Target, leucyl/phenylalanyl-tRNA--protein transferase from Jannaschia sp.: MAHDMYPQPRPLLTPDLMIRAYAAGIFPMSEGADNPEVFWVDPQRRGVFPLNGFHISRTLRRQIRFGGYSVHINRDFAGVLDGCADREPTWINADLTACYLALHAQGLAHSVEIWDDEGLAGAVFGVTLGAAFFGESMFSRRTGGSKLALAHLIHRLRAGGFTLFDTQFVTDHLMSLGAFELPRSDYRAELSHALQLPADFMSLPEDVPLVV

Starting design, a 94-residue minibinder: MTLRGILVTREEFRRLLELAGRIVIALVHGLDPDLSDLFDAAWPQLAKIARRRRRERGDDDDDALDRYAFVIIVNRRGNVRVDVRDADDLAELR

Here is the predicted structure of the unmutated complex.
């Protein structure tokens, strides 16, 4: 079939390119779901989340103790991407979505998911490379959903031997939870060190409770 | 010559275009020069541009330079643009 032989353009954004960029301390974004342009970003100050300094508020502590939710790892990674992209504007375009799905299929991208009786209540996803976790995005559909996901994520990262939790930027919200900025040179030194270390995102069973 | 409303010399602009071409080769074609080295080479020129912009606004706080990010924008055809963005603007998208 002659028309079935039409060549497809080679994708410009690939999982391998994304991994090389993360290892170099840069990361991709778009300016909208329908914007095919890719921005490669190298900020002068880099957001990180402390693995030993995550602040658990009184409200979050009560929510963890109450329960009423279940934790799943990688149960609906595509649904997590959809939830993270469901805002206006979004930095996640179709090419980025395809790359995160491919990284997930390779075991290099993971989601921590909070489920309740109504479904997916909140989640966080990111990319792993050595002992670095690149936290890409999160969302909350029910009160505390993303904070629960972060608390379980940090526990998992600690148990798995991770040393760096990259957030790219720090917002006022992330700062209230303990995130802070590193100068670019300090970030790159920590990244270089983390890349030399093994870590295992899957070291814990998915349903390990938090003791708070 | 201007880059996002910042006056640059012709030589500064030429260097940024040259560097963007090398980064396009690395990013688009998967060829391996060390991406961190390429971005490190760009920063001295971006810092000059950022400092000039701050002085034009009357801001003499050198720590404000660290609120910028170097950005390379690649369209689906592989064409590249170079930009300097306020990190808070980018953070709002994430």
């Amino acid at each position: 079939m002659a028309h079935d032989m039409y060549p497809q353009p080679r994708p410009l954004l690939t999982p391998d390119l994304m991994i090389r960029a993360y290892a170099a301390g840069i990361f991709p974004m778009s300016e909208g779901a329908d914007n095919p342009e890719v921005f490669w970003v190298d900020p002068q100050r880099r957001g990180v989340f402390p693995l030993n300094g995550f602040h658990i508020s009184r409200t979050l502590r009560r929510q963890i103790r109450f329960g009423g939710y279940s934790v799943h790892i990688n149960r609906d990674f595509a649904g997590v991407l959809d939830g993270c992209a469901d805002r206006e504007p979004t930095w996640i375009n179709a090419d980025l979505t395809a790359c995160y799905l491919a990284l997930h299929a390779q075991g290099l991208a993971h989601s921590v998911e909070i489920w309740d009786d109504e479904g997916l209540a909140g989640a966080v996803f990111g990319v792993t490379l050595g002992a670095a976790f690149f936290g890409e995005s999160m969302f909350s559909r029910r009160t505390g959903g993303s904070k629960l996901a972060l608390a379980h994520l940090i526990h998992r990262l600690r148990a798995g031997g991770f040393t760096l939790f990259d957030t790219q930027f720090v917002t006022d919200h992330l700062m209230s939870l303990g995130a802070f900025e590193l100068p670019r040179s300090d970030y790159r030194a920590e990244l270089s060190h983390a890349l030399q270390l093994p870590a295992d995102f899957m070291s814990l069973p998915e349903d390990v409770p938090l003791v708070v | 010559m201007t880059l996002r409303g910042i006056l640059v010399t012709r030589e500064e602009f030429r260097r940024l275009l040259e560097l963007a071409g090398r980064i396009v080769i690395a990013l688009v074609h998967g060829l391996d020069p060390d991406l961190s080295d390429l971005f490190d080479a760009a920063w001295p020129q971006l810092a000059k541009i950022a400092r000039r912009r701050r002085r034009e606004r009357g801001d003499d706080d050198d720590d404000a330079l660290d609120r910028y990010a170097f950005v390379i924008i690649v369209n689906r055809r592989g064409n590249v643009r170079v930009d300097v963005r306020d990190a808070d603007d980018l953070a709002e998208l994430r």

The site centres on a target strand, V38 to Q44, which pairs with the binder's first strand. On one side, the binder's first two helices meet target L12, L17 and A24. On the other, its last helix and terminal residue reach a pocket formed by target F27, M29, W91, E136, Q168 and F169.

All structures and binding outcomes here come from computation, not experiment. Each step changes the parent, the best design so far.

## Step 1

Problem: What happens with A91→T in the last helix and R94→P at the terminus?

Solution: The modelled interface deteriorates sharply. R94 lies against the target's pocket aromatics and M29, forms a salt bridge with E136, and hydrogen-bonds to Q168 and the P28 backbone. Proline, short and uncharged, touches only target W91. T91 keeps alanine's contact with target F169, so the emptied pocket is the likelier cause.

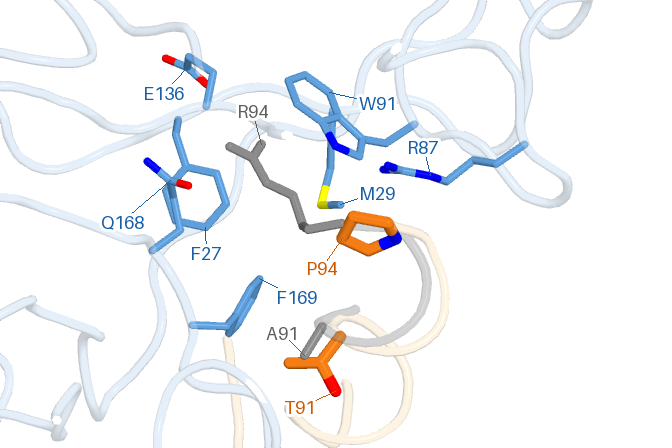
R94→P and A91→T near target M29, W91, E136 and F169, with old side chains gray, new ones orange and target residues blue. Only one of the repeated predictions is pictured each time, with dashes for its possible hydrogen bonds; the text counts only contacts that most of the models share.

## Step 2

Problem: How does the design fare with S36→Y in the second helix and R94→I?

Solution: Predicted affinity decreases. Y36 trades serine's hydrogen bond to target R188 for packing against R188 and A24. I94 retains contact with target M29, W91 and F169 but cannot bond to E136 or Q168. Hydrophobic contact may satisfy only part of this pocket.

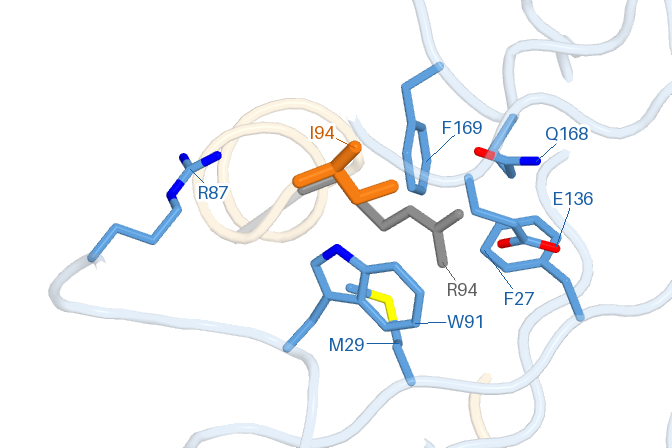
R94→I among target M29, W91, E136 and F169.

## Step 3

Problem: What follows from L35→Q in the second helix, with L93→M and R94→Y at the binder's end?

Solution: The variant is predicted to bind more weakly. Y94 fills much of the pocket and hydrogen-bonds to target E136, but offers no charge. M93 loses leucine's contact with target P89, while Q35 sets a polar group against target A24. Any of these could contribute.

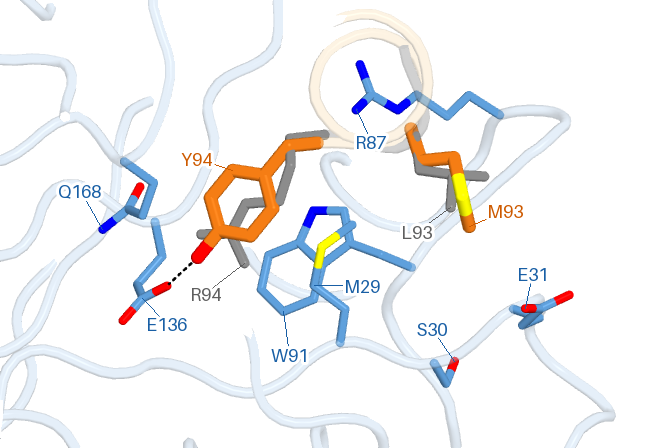
R94→Y and L93→M near target M29, E31, W91 and E136.

## Step 4

Problem: What is the effect of G30→V, after the first helix, and Y68→F in the first strand?

Solution: The pair is predicted to be strongly deleterious. V30 gains packing and a backbone hydrogen bond with target R20, which glycine only grazes. However, strand pairing frays at both ends: binder position 68 loses its backbone bond to target Q44, and binder V74 its bond to target V38. Removing a hydroxyl does not obviously explain this; valine may strain a loop suited to glycine.

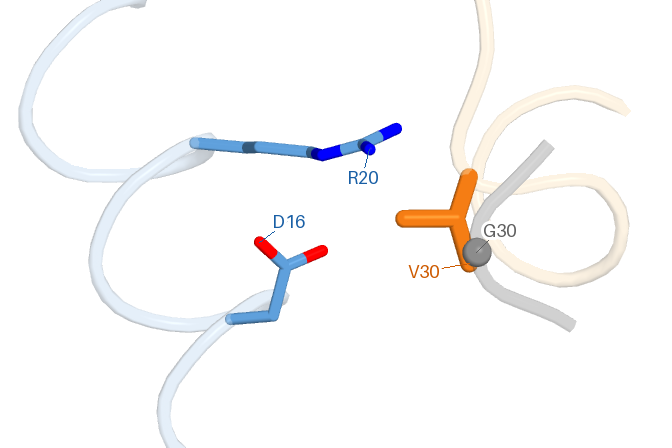
G30→V beside target D16 and R20.

## Step 5

Problem: How does the interface respond to L27→Y in the first helix and R94→A?

Solution: These changes are expected to reduce affinity. A94 keeps only contact with target F169 and a backbone bond to R87, while Y27 meets target L12 instead of L17. Binder D32 gains a salt bridge to target R20, apparently too little to offset the vacated pocket.

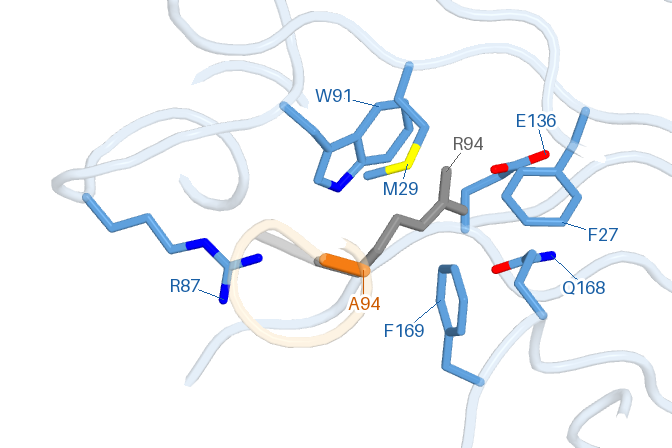
R94→A near target F27, M29, R87 and F169.

## Step 6

Problem: What comes of F39→W in the second helix, with G78→Y and R85→M in the second strand?

Solution: The modelled interface improves, and this variant becomes the parent. W39 leaves target I26, hydrogen-bonds to D42 and rests against Q44 and R184. Y78 reaches target L12 and the P11 backbone, where glycine offers almost nothing. M85 gives up a salt bridge with target E31 but stays on target F39, a suitable partner for a nonpolar chain. Binder L27 also gains target R20 and A21. No change can be credited alone.

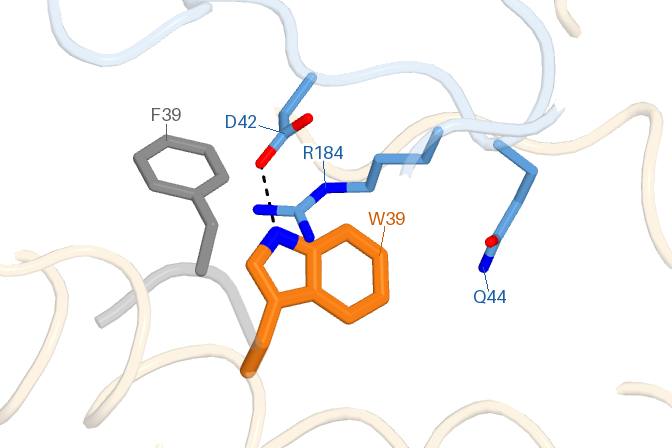
F39→W near target D42, Q44 and R184, with the old binder laid onto the new pose.

## Step 7

Problem: What happens with the loop changes G30→I and R77→F, plus A91→V in the last helix?

Solution: Predicted affinity falls steeply, and no reliable binding mode emerges. In the parent, G30 makes a backbone bond to target R20, A91 touches target F169, and R77 has no consistent partner. A branched residue at 30 again accompanies a large loss, hinting that this loop needs glycine's flexibility.

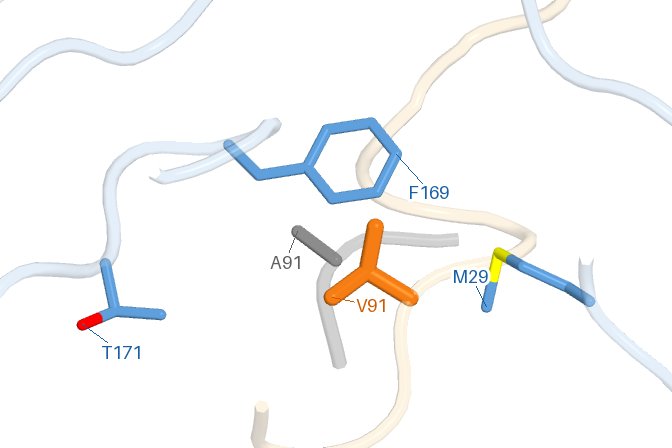
A91→V near target M29, F169 and T171.

## Step 8

Problem: How do I72→M in the first strand, A87→E in the last helix and R94→H affect the design?

Solution: The modelled interface deteriorates severely, leaving the binder's placement uncertain. The parent's I72 pairs with target W40, and its A87 touches target F169. Methionine favors strands less than isoleucine, glutamate brings charge to a nonpolar contact, and mostly neutral histidine is a poor substitute for arginine beside target E136. Each is a plausible cause.

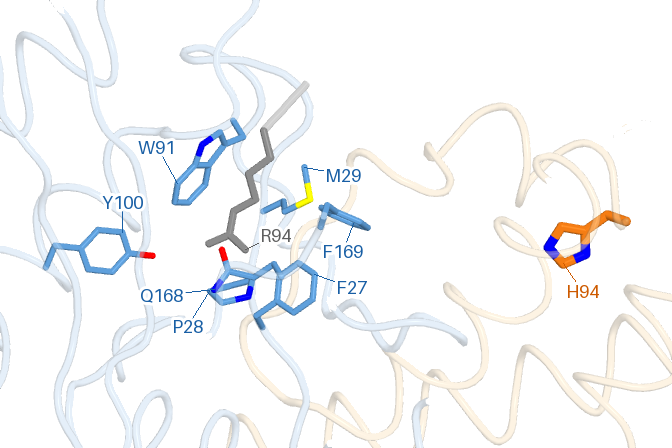
R94→H near target F27, M29, W91 and F169, with the variant laid onto the parent's pose.

## Step 9

Problem: What is the result of W39→L in the second helix and R94→K?

Solution: The variant is predicted to bind more tightly and becomes the parent. L39 exchanges tryptophan's polar neighbours for target A24 and I26, a natural match for leucine. K94 preserves the packing on target F27, M29, W91 and F169, the E136 salt bridge and the Q168 hydrogen bond. Binder L27 adds target W40, and binder V28 and D32 engage target R20. Lysine seems to meet the pocket's needs, though its share of the gain is unknown.

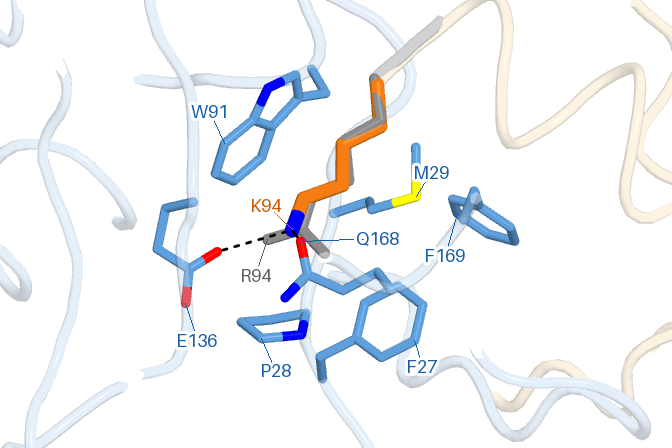
R94→K among target F27, W91, E136 and Q168.

## Step 10

Problem: What follows from H29→E in the first helix, A69→G in the first strand and L93→A in the last helix?

Solution: A large drop in affinity is predicted. A93 keeps its backbone bond to target R87 but loses leucine's packing on M29, P89 and W91. G69 only brushes target P43, on which alanine rests, and may loosen the strand. Position 29 makes little contact either way, so the two truncations look more responsible.

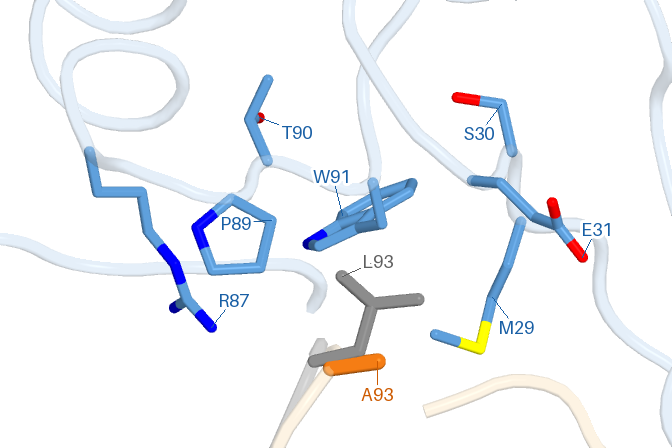
L93→A near target M29, R87, P89 and W91.

## Step 11

Problem: How does the design fare with I73→E in the first strand, L93→R and K94→R?

Solution: The combination is predicted to be highly deleterious, with no dependable bound arrangement. Arginine at 94 fits earlier parents, so suspicion falls on the others. I73 lies against target E37 and F39, where glutamate could be repelled, and R93 replaces a hydrophobic contact with a charge.

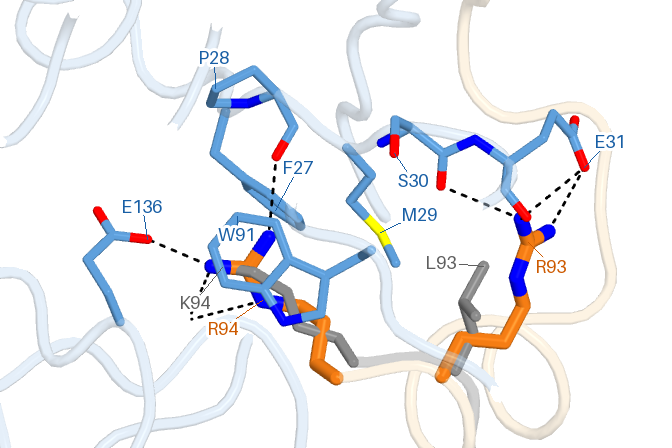
K94→R and L93→R near target M29, E31, W91 and E136.

## Step 12

Problem: What do I72→V and V74→A in the first strand do alongside K94→L?

Solution: Predicted affinity decreases greatly, and the model cannot place the binder with confidence. The parent's I72 and V74 pair with target W40 and V38, and V74 also touches target L12. Smaller side chains may support that strand less well, while leucine cannot replace lysine's salt bridge to target E136.

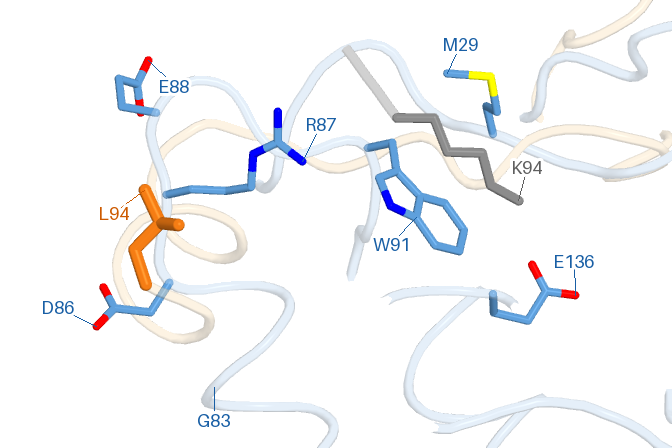
K94→L near target M29, R87, W91 and E136, with the variant laid onto the parent's pose.

## Step 13

Problem: What is the effect of L27→K and D32→P in the first two helices, with R81→Y in the second strand?

Solution: The variant is predicted to bind more weakly, and it shifts on the target. L27 nestles among target L17, R20, A21, I26 and W40, D32 touches R20, and R81 forms a salt bridge with E37. None of the replacements holds a stable contact. Binder L31 moves onto target L17, A21 and I26, suggesting that this patch prefers a hydrophobic partner.

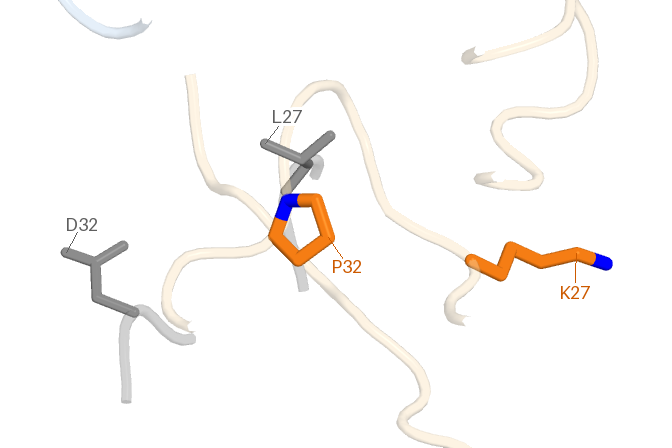
L27→K and D32→P, with the old binder laid onto the new pose and no target residue near enough to draw.

## Step 14

Problem: What happens with V28→A in the first helix, Y78→G in the second strand and E92→R in the last helix?

Solution: The set is predicted to be neutral, and the parent stays. Positions 28 and 92 keep their backbone bonds to target R20 and R87, respectively. A28 loses contact with target R10, and G78 gives up tyrosine's contacts with R10, P11 and L12. Those peripheral contacts appear dispensable, unless the arginine compensates.

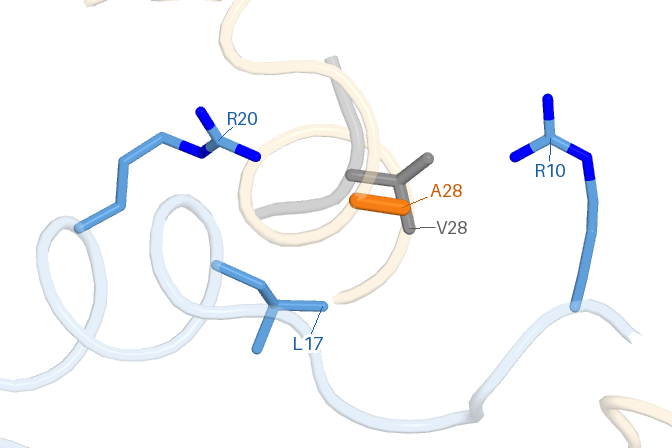
V28→A near target R10, L17 and R20.

## Step 15

Problem: How does the interface respond to M85→F in the second strand and K94→M?

Solution: The pair is expected to reduce affinity drastically, and no convincing complex forms in the model. Methionine approaches lysine's length but lacks its charge for target E136. A rigid ring at 85 could also crowd target F39, which M85 touches. The two effects cannot be separated.

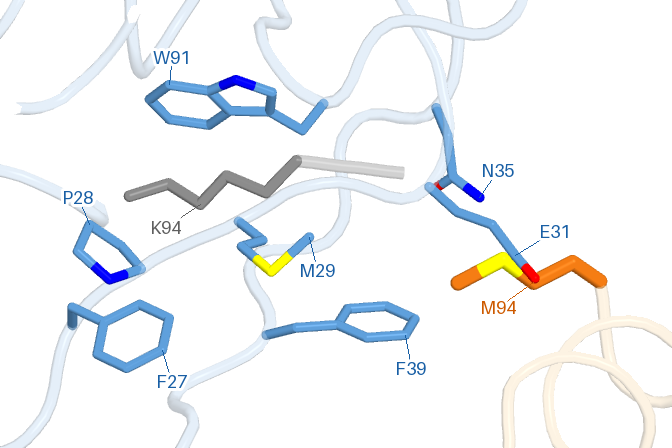
K94→M near target F27, M29 and W91, with the variant laid onto the parent's pose.

## Step 16

Problem: What comes of D32→N in the second helix and Y68→L in the first strand?

Solution: The modelled interface deteriorates heavily, with no well-defined docking position. D32 lies against target R20, where its charge may help, and Y68 bonds to target Q44 through its backbone. Leucine could in principle keep that bond, so the contacts do not explain so large a loss.

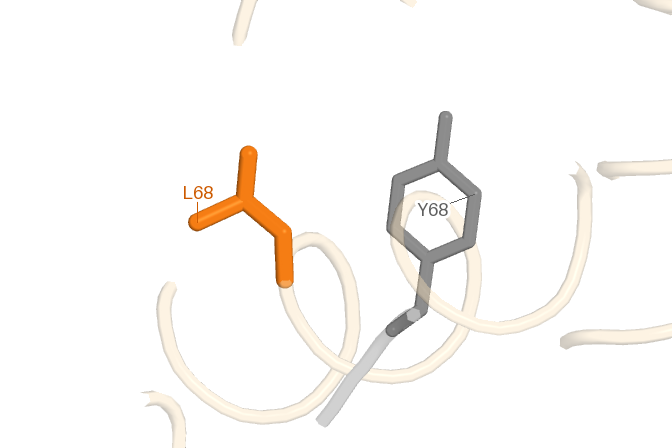
Y68→L, with the variant laid onto the parent's pose and no target residue near enough to draw.

## What this target wants

The best design is the parent from step 9: MTLRGILVTREEFRRLLELAGRIVIALVHGLDPDLSDLLDAAWPQLAKIARRRRRERGDDDDDALDRYAFVIIVNRRYNVRVDVMDADDLAELK

It carries F39→L, G78→Y, R85→M and R94→K. Its interface is confidently modelled, and it is predicted to bind much more tightly than the start.

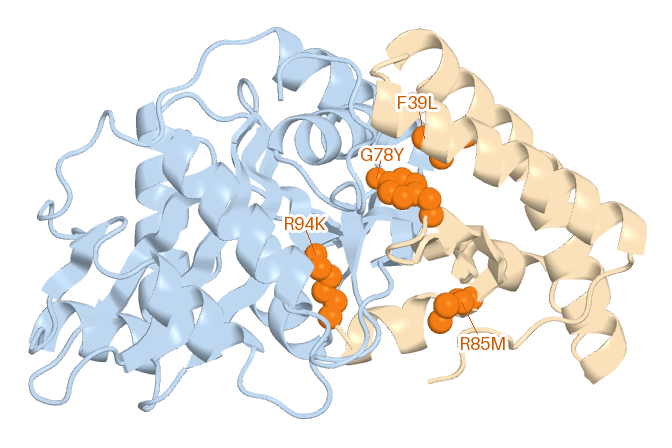
The final complex, with the target pale blue, the binder pale orange and side chains that differ from the start as orange spheres.

The predictions favor a long, positively charged side chain at binder position 94, lysine or arginine, which can lie along the target's aromatics and reach E136 and Q168. Beside it, they favor leucine at 93 against target M29, P89 and W91, and alanines at 87 and 91 against target F169.

They also favor an intact strand from binder Y68 to V74, paired with target V38 to Q44, with nonpolar V71, I73 and M85 covering target F39. Binder leucines 27, 35 and 39 suit the hydrophobic patch around target L17, A21, A24 and I26. At the rim, binder D40, D66 and R81 complement the target's charges, while V28 and Y78 seem less important.

The predictions argue against uncharged residues at 94, branched residues at 30, new charges on hydrophobic contacts, and alterations to the pairing strand. Because every step combines changes, these preferences are inferences from recurring patterns.